Researcher: Which surface does this minibinder cover on CheW, the bacterial chemotaxis protein?

Target: MDDKINTSADEQLVVFQLAGETYGIDISSVHEIIRMQTITEVPRTPDFVEGVINLRGKIVPVIDLHKRFGLPVGEETQNSRIMVVEVNGVTVGMIVDSVSEVLRLPVANIEPPPPMLSSVDVAYLRGVGKWQEQLIILLDLDKVLYDHEQRQLLAKSQELEAVAK

Starting binder: PFIDEFFEDVDSLEEYALSVLEEFGDVDDEMYEFVLELVEKNPDDIEAFLKSFKESGFSDEDINRVLYKYLRFVLKAKKYRRKKQ

Structure prediction before any mutation:
């Protein structure tokens, strides 16, 4: 039991790239990382929603984190990946430029955002960590989408799964 | 006694913040005004943040990069919310 306290002093992260920047998310949020697939566009969705994919019979909405964060949108490459993650109980695919590794980052190496920059609009920024001279921007994916956006994506997926009959 | 040192620290903090923006170029007027307002309203919080970064082993260059990334994220989020109105 005491070992749990010492074990929680490190974070296990999936490390990925967007527009030349390095990001990390908690590995517990990631179901799997898959290669790019054909994405079926869906009308009347926010601009960061690329569409849906069929993942073993489940319709999973896919978003582009470049568009969500206002980053330059690059071309898809053979290194591009879809991270299949869970956001508050909703399964979502997230397009990234590449996935580097899973790493263990000591909490002591993580600097939280300054209080004067903390706002609801960037609640998904957890802080910045340093690993082998590299800066890693830490995200909380549960906060990347507003509650209404999460509900909209879930409803769309369920609608499309029903139509697939 | 400490007031003269505080005035220099406050001026130094503004000059530091402006130097970070100039280092990364192509800073629009909105980001410039946002940074100046942050420094004016939050000098102690900014100083504490910079001190914490240095104690964590980040180089001055890394600190500047992180500050620019945070500022960019906050401003893009503000612009995104204004568009949805």
């Amino acid at each position: 039991m005491d070992d749990k306290i010492n074990t929680s002093a490190d974070e296990q992260l999936v490390v990925f790239q967007l527009a030349g920047e390095t990001y990390g998310i908690d590995i517990s949020s990631v179901h799997e990382i898959i290669r790019m697939q054909t994405i079926t566009e869906v009308p009347r969705t926010p601009d960061f929603v690329e569409g849906v994919i069929n993942l073993r019979g489940k319709i999973v909405p896919v978003i582009d984190l470049h568009k969500r964060f206002g980053l330059p949108v690059g071309e898809e490459t053979q290194n591009s990946r879809i991270m299949v993650v869970e956001v508050n109980g909703v399964t979502v695919g997230m397009i990234v430029d590449s996935v580097s590794e899973v790493l263990r980052l000591p909490v002591a190496n993580i600097e939280p955002p300054p209080p004067m920059l903390s706002s609801v609009d960037v609640a998904y920024l957890r802080g910045v960590g340093k690993w082998q001279e590299q800066l890693i921007i830490l995200l909380d994916l549960d906060k990347v989408l507003y509650d209404h956006e999460q509900r909209q994506l879930l409803a769309k997926s369920q609608e499309l799964e029903a139509v697939a009959k | 006694p400490f007031i003269d040192e505080f005035f220099e620290d406050v001026d130094s903090l503004e000059e530091y913040a402006l130097s970070v923006l100039e280092e990364f170029g192509d800073v629009d007027d909105e980001m410039y005004e946002f940074v100046l307002e942050l420094v004016e309203k939050n000098p102690d919080d900014i100083e504490a943040f910079l001190k914490s970064f240095k104690e964590s082993g980040f180089s001055d260059e890394d600190i500047n990069r992180v500050l620019y990334k945070y500022l960019r994220f906050v401003l893009k989020a503000k612009k995104y919310r204004r568009k949805k109105q």

Modeller: It covers a hydrophobic strand face and the neighbouring loops, one rich in proline, mainly using its third and fourth helices. All structures and outcomes here come from computation, not experiment.

Researcher: How does predicted affinity change with binder mutations V66I and K69T?

Modeller: It rises, and this variant becomes the parent. I66 keeps valine's contacts with target V128 and L135, perhaps filling that greasy spot better. T69 still touches target I137, while binder R72 takes over the salt bridge to target E21.

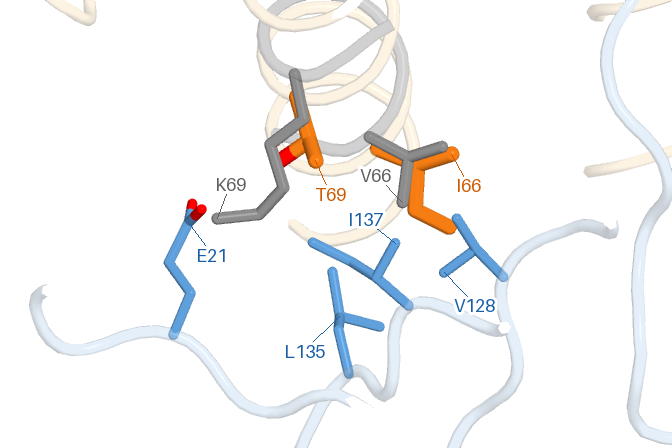
K69T and V66I beside target E21, V128, L135 and I137, with old side chains gray, new ones orange and target residues blue. These views use one predicted model apiece and draw its polar contacts as dashes; the description keeps to bonds found in a majority of the models.

Researcher: What's the verdict on R72E, A77W and K84F?

Modeller: Much weaker predicted binding, with no reliable pose, so the parent stays. R72E puts an acid where arginine paired with target E21, and tryptophan may crowd target D121, where alanine fitted. K84 hardly reached the target.

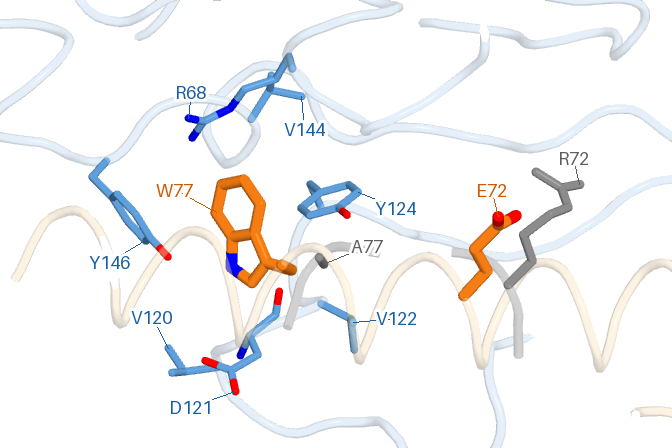
A77W and R72E near target R68, D121, Y124 and Y146.

Researcher: Do F58L, I66T and R72Y strengthen binding?

Modeller: No, predicted binding is far weaker, and the binder cannot be placed confidently. The mutations shrink the side chain against target K130, put a hydroxyl by target V128 and L135, and remove the charge facing target E21. Any could be responsible.

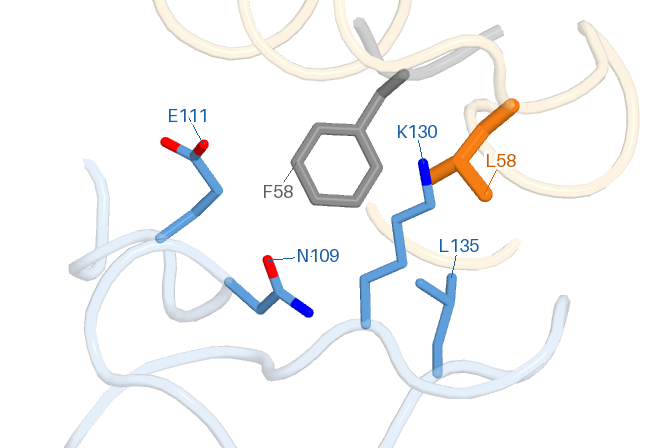
F58L near target E111, K130 and L135.

Researcher: What happens with L38A, I46V and F49W?

Modeller: Predicted affinity falls. W49 extends along the target's prolines and hydrogen-bonds to the P112 backbone. V46 keeps target M116, but the short A38 loses target L117, as does binder V74. Thinner hydrophobic cover may outweigh tryptophan's gains.

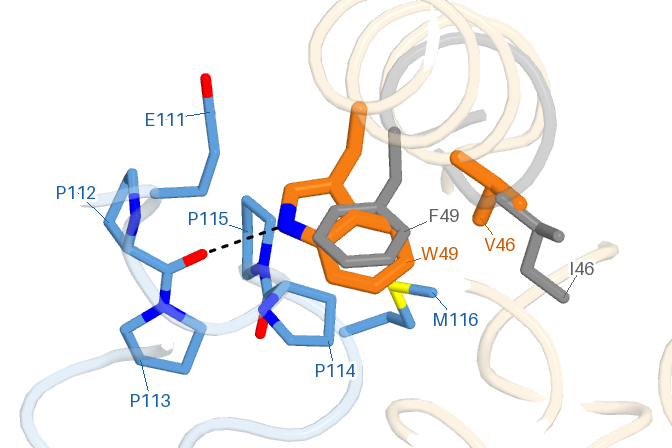
F49W and I46V along target E111 through M116.

Researcher: And the verdict on N42L, F49H and K76P?

Modeller: Unfavorable, with weaker binding predicted. L42 adds target L117 to its M116 contact, but binder F34 and L38 lose L117. H49 shifts from target P114 to P115. P76 gives up lysine's hydrogen bond to the target G70 backbone, and proline may distort the helix.

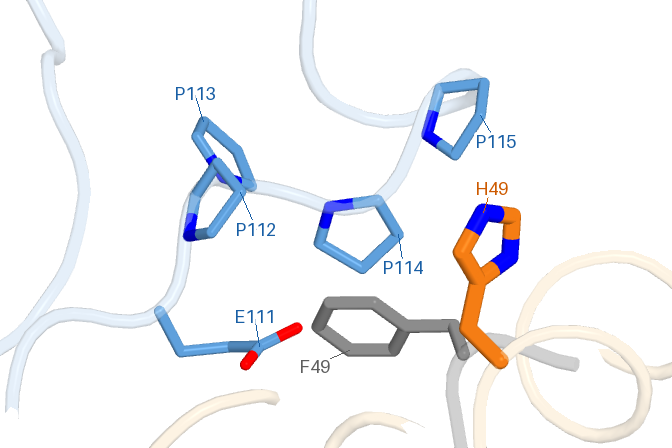
F49H beside target P113, P114 and P115.

Researcher: Do K76F and R81K tighten binding?

Modeller: Yes, in the prediction, and both carry forward. F76 trades that hydrogen bond for packing against target F69 as well as G70. K81 loses arginine's salt bridge to target D121 here, so the ring seems the likelier source of the gain.

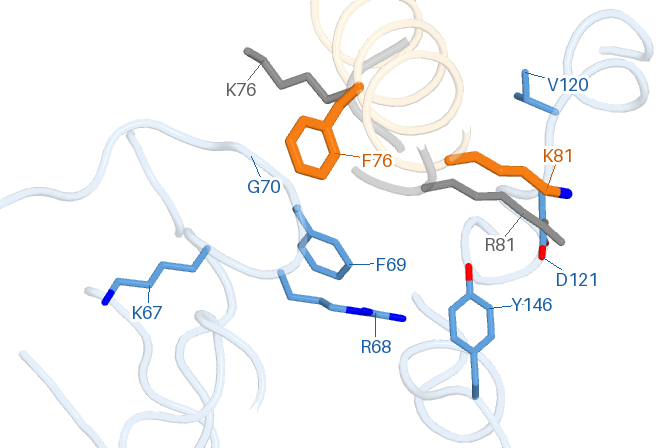
K76F and R81K near target F69, G70 and D121.

Researcher: How does affinity respond to I66R and F76M?

Modeller: It is predicted to fall sharply, and no dependable pose emerges. I66 sat among target V128, L135 and I137, where burying a charge is probably costly. Methionine also removes the ring against target F69, so the blame can't be assigned.

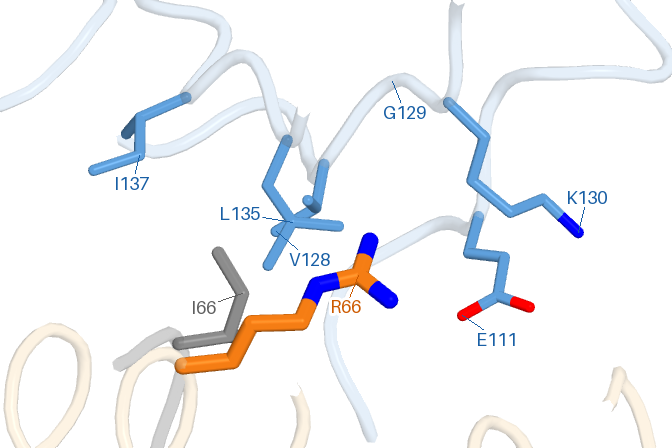
I66R near target V128, L135 and I137.

Researcher: What's the call on D62E, F73H and V74E?

Modeller: Favorable: predicted binding is stronger, making this the parent. The longer E62 reaches a salt bridge with target K130, despite nearby target E133. H73 keeps most of phenylalanine's packing and adds hydrogen bonds to target Y23 and Y124. E74 still touches target L117 while hydrogen-bonding to the S118 and S119 backbone and the S119 side chain. Each new polar group finds a partner, which plausibly explains the gain.

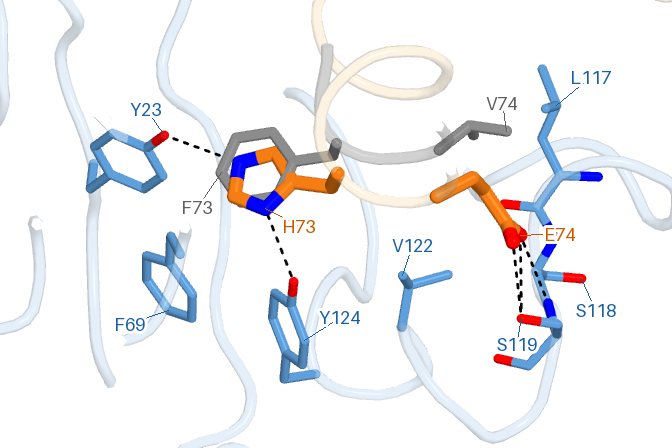
F73H and V74E among target Y23, L117, S118, S119 and Y124.

Researcher: Do R65L and T69S strengthen binding?

Modeller: No, predicted binding stays about the same, and the parent is kept. L65 retains target L135 but loses the salt bridge to target E21. S69 keeps threonine's hydrogen bond to E21 but no longer reaches target I137. Both lost contacts appear dispensable here.

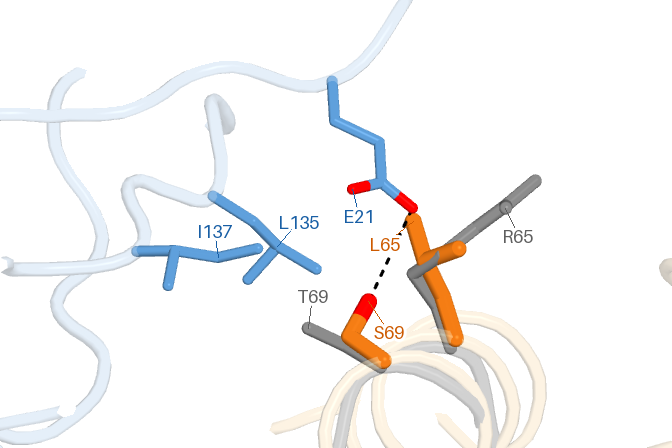
T69S and R65L beside target E21, L135 and I137.

Researcher: What do Y80V and K81R do to affinity?

Modeller: It holds steady in the prediction, so neither is kept. Valine gives up tyrosine's packing on target F48 and Y146 and its hydrogen bond to target E149. R81 pairs with target D121, as K81 does in this parent. This edge seems tolerant.

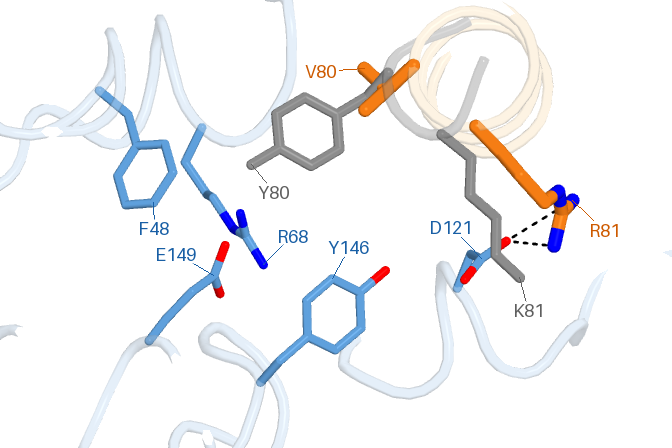
Y80V and K81R near target F48, D121, Y146 and E149.

Researcher: What's the verdict on I46Q, S56G and Y70N?

Modeller: No real predicted change, and the parent stands. Q46 still touches target M116, while G56 loses the hydrogen bond to target E111. N70 keeps target P114 and L117 but drops P113, L125 and V128. New binder contacts with target M116 and P115 may compensate, though the contacts don't fully explain the tolerance.

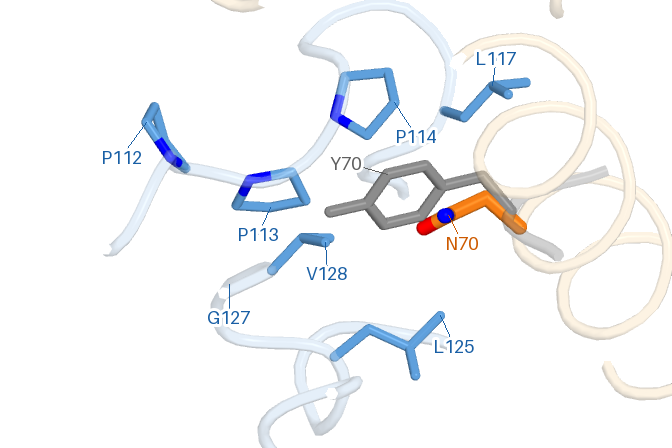
Y70N near target P113, P114, L117, L125 and V128.

Researcher: Do I46Y, F58L and R65M improve binding?

Modeller: No, predicted binding gets much weaker. Y46 leaves target M116, and M65 loses the bridge to target E21. L58 only grazes target K130 and L135, where phenylalanine packed against both and E111. Both variants containing F58L fare very badly, which suggests the ring matters, though neither isolates it.

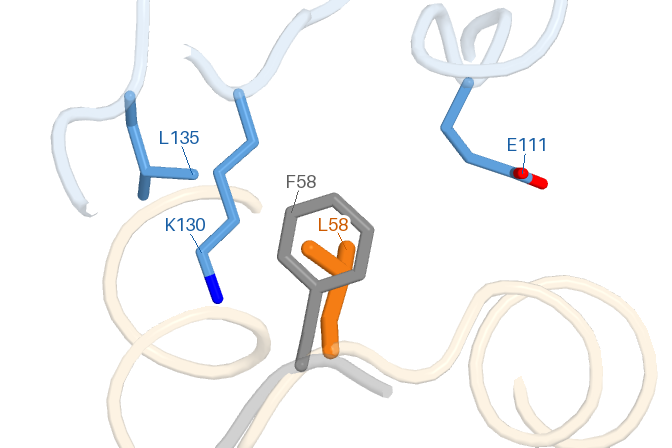
F58L beside target E111, K130 and L135.

Researcher: How does affinity change with D29P, S56N and T69I?

Modeller: Predicted affinity rises, and all three join the parent. I69 exchanges threonine's hydrogen bond to target E21 for packing against it, while keeping I137, so a larger nonpolar side chain may suit this spot. N56 preserves serine's hydrogen bond to target E111. Position 29 stays off the interface, so any contribution is presumably indirect.

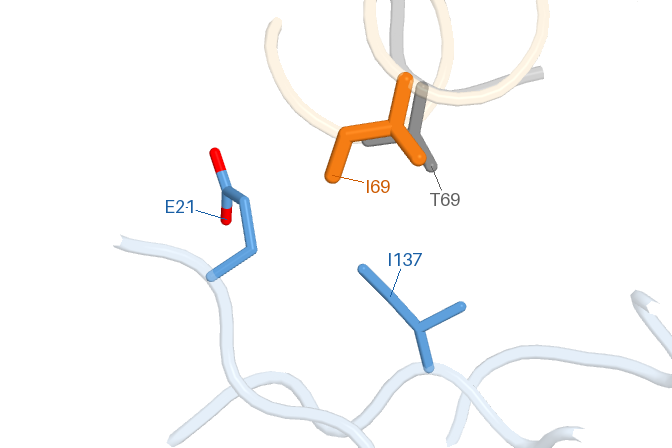
T69I beside target E21 and I137.

Researcher: And the verdict on D45A and F76Y?

Modeller: Indifferent: predicted binding barely moves, so the parent remains. Y76 keeps the ring against target F69 and G70, and its added hydrogen bond to the target K67 backbone brings no evident benefit. Position 45 only brushes target M116 either way.

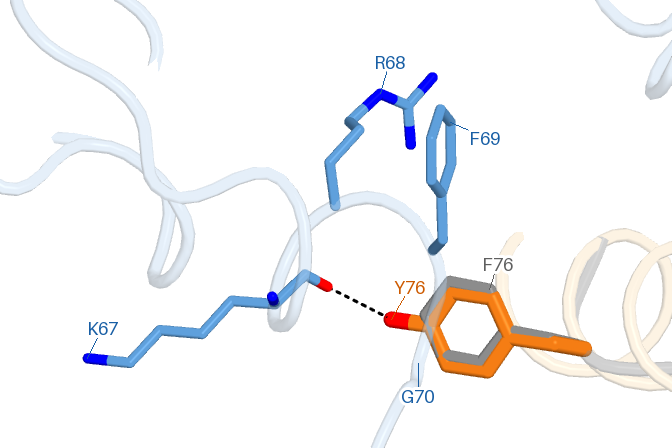
F76Y near target K67, F69 and G70.

Researcher: Do N42F, I66Y and R72I strengthen binding?

Modeller: No, weaker binding is predicted. F42 touches target M116, as asparagine did. Y66 keeps target V128 but swaps L135 for P114, perhaps being too bulky for isoleucine's place. I72 loses arginine's hydrogen bond to the target G70 backbone and most of its packing on L71 and P72.

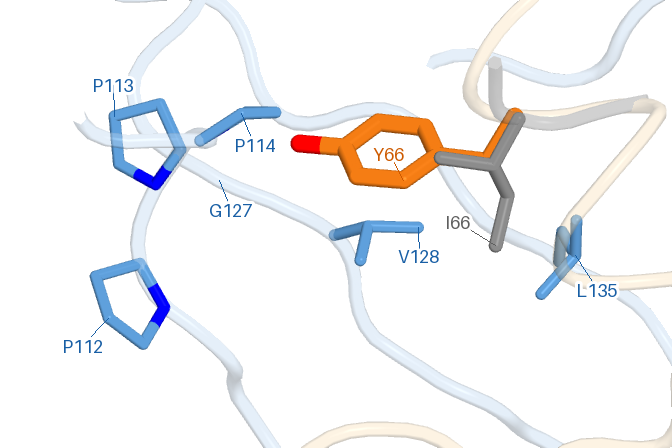
I66Y near target P114, V128 and L135.

Researcher: Which design is best overall?

Modeller: The one carrying D29P, S56N, D62E, V66I, K69I, F73H, V74E, K76F and R81K. It has a confidently modelled interface and is predicted to bind far better than the start.

Final binder: PFIDEFFEDVDSLEEYALSVLEEFGDVDPEMYEFVLELVEKNPDDIEAFLKSFKENGFSDEEINRILYIYLRHELFAKKYKRKKQ

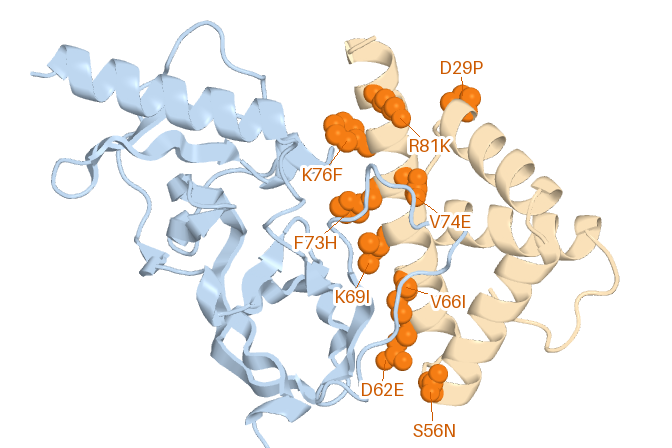
The final complex, with the target pale blue, the binder pale orange and side chains that differ from the start as orange spheres.

Researcher: So what does this target want from a binder?

Modeller: The predictions favor a nonpolar centre: isoleucines at binder positions 66 and 69 over target V128, L135 and I137, F58 against target K130, an aromatic ring at 76 against target F69, and L38 on target M116 and L117. Around it they favor polar groups with partners: binder E62 with target K130, H73 with target Y23 and Y124, E74 with target S118 and S119, and R72 with the target G70 backbone. Binder positions 70, 80 and 81 seem more forgiving.

The predictions disfavor variants that shrink F58, replace R72, put a polar or bulky residue at 66, crowd position 77 or put proline at 76. Since the mutations all come in groups, each single-position preference remains an inference.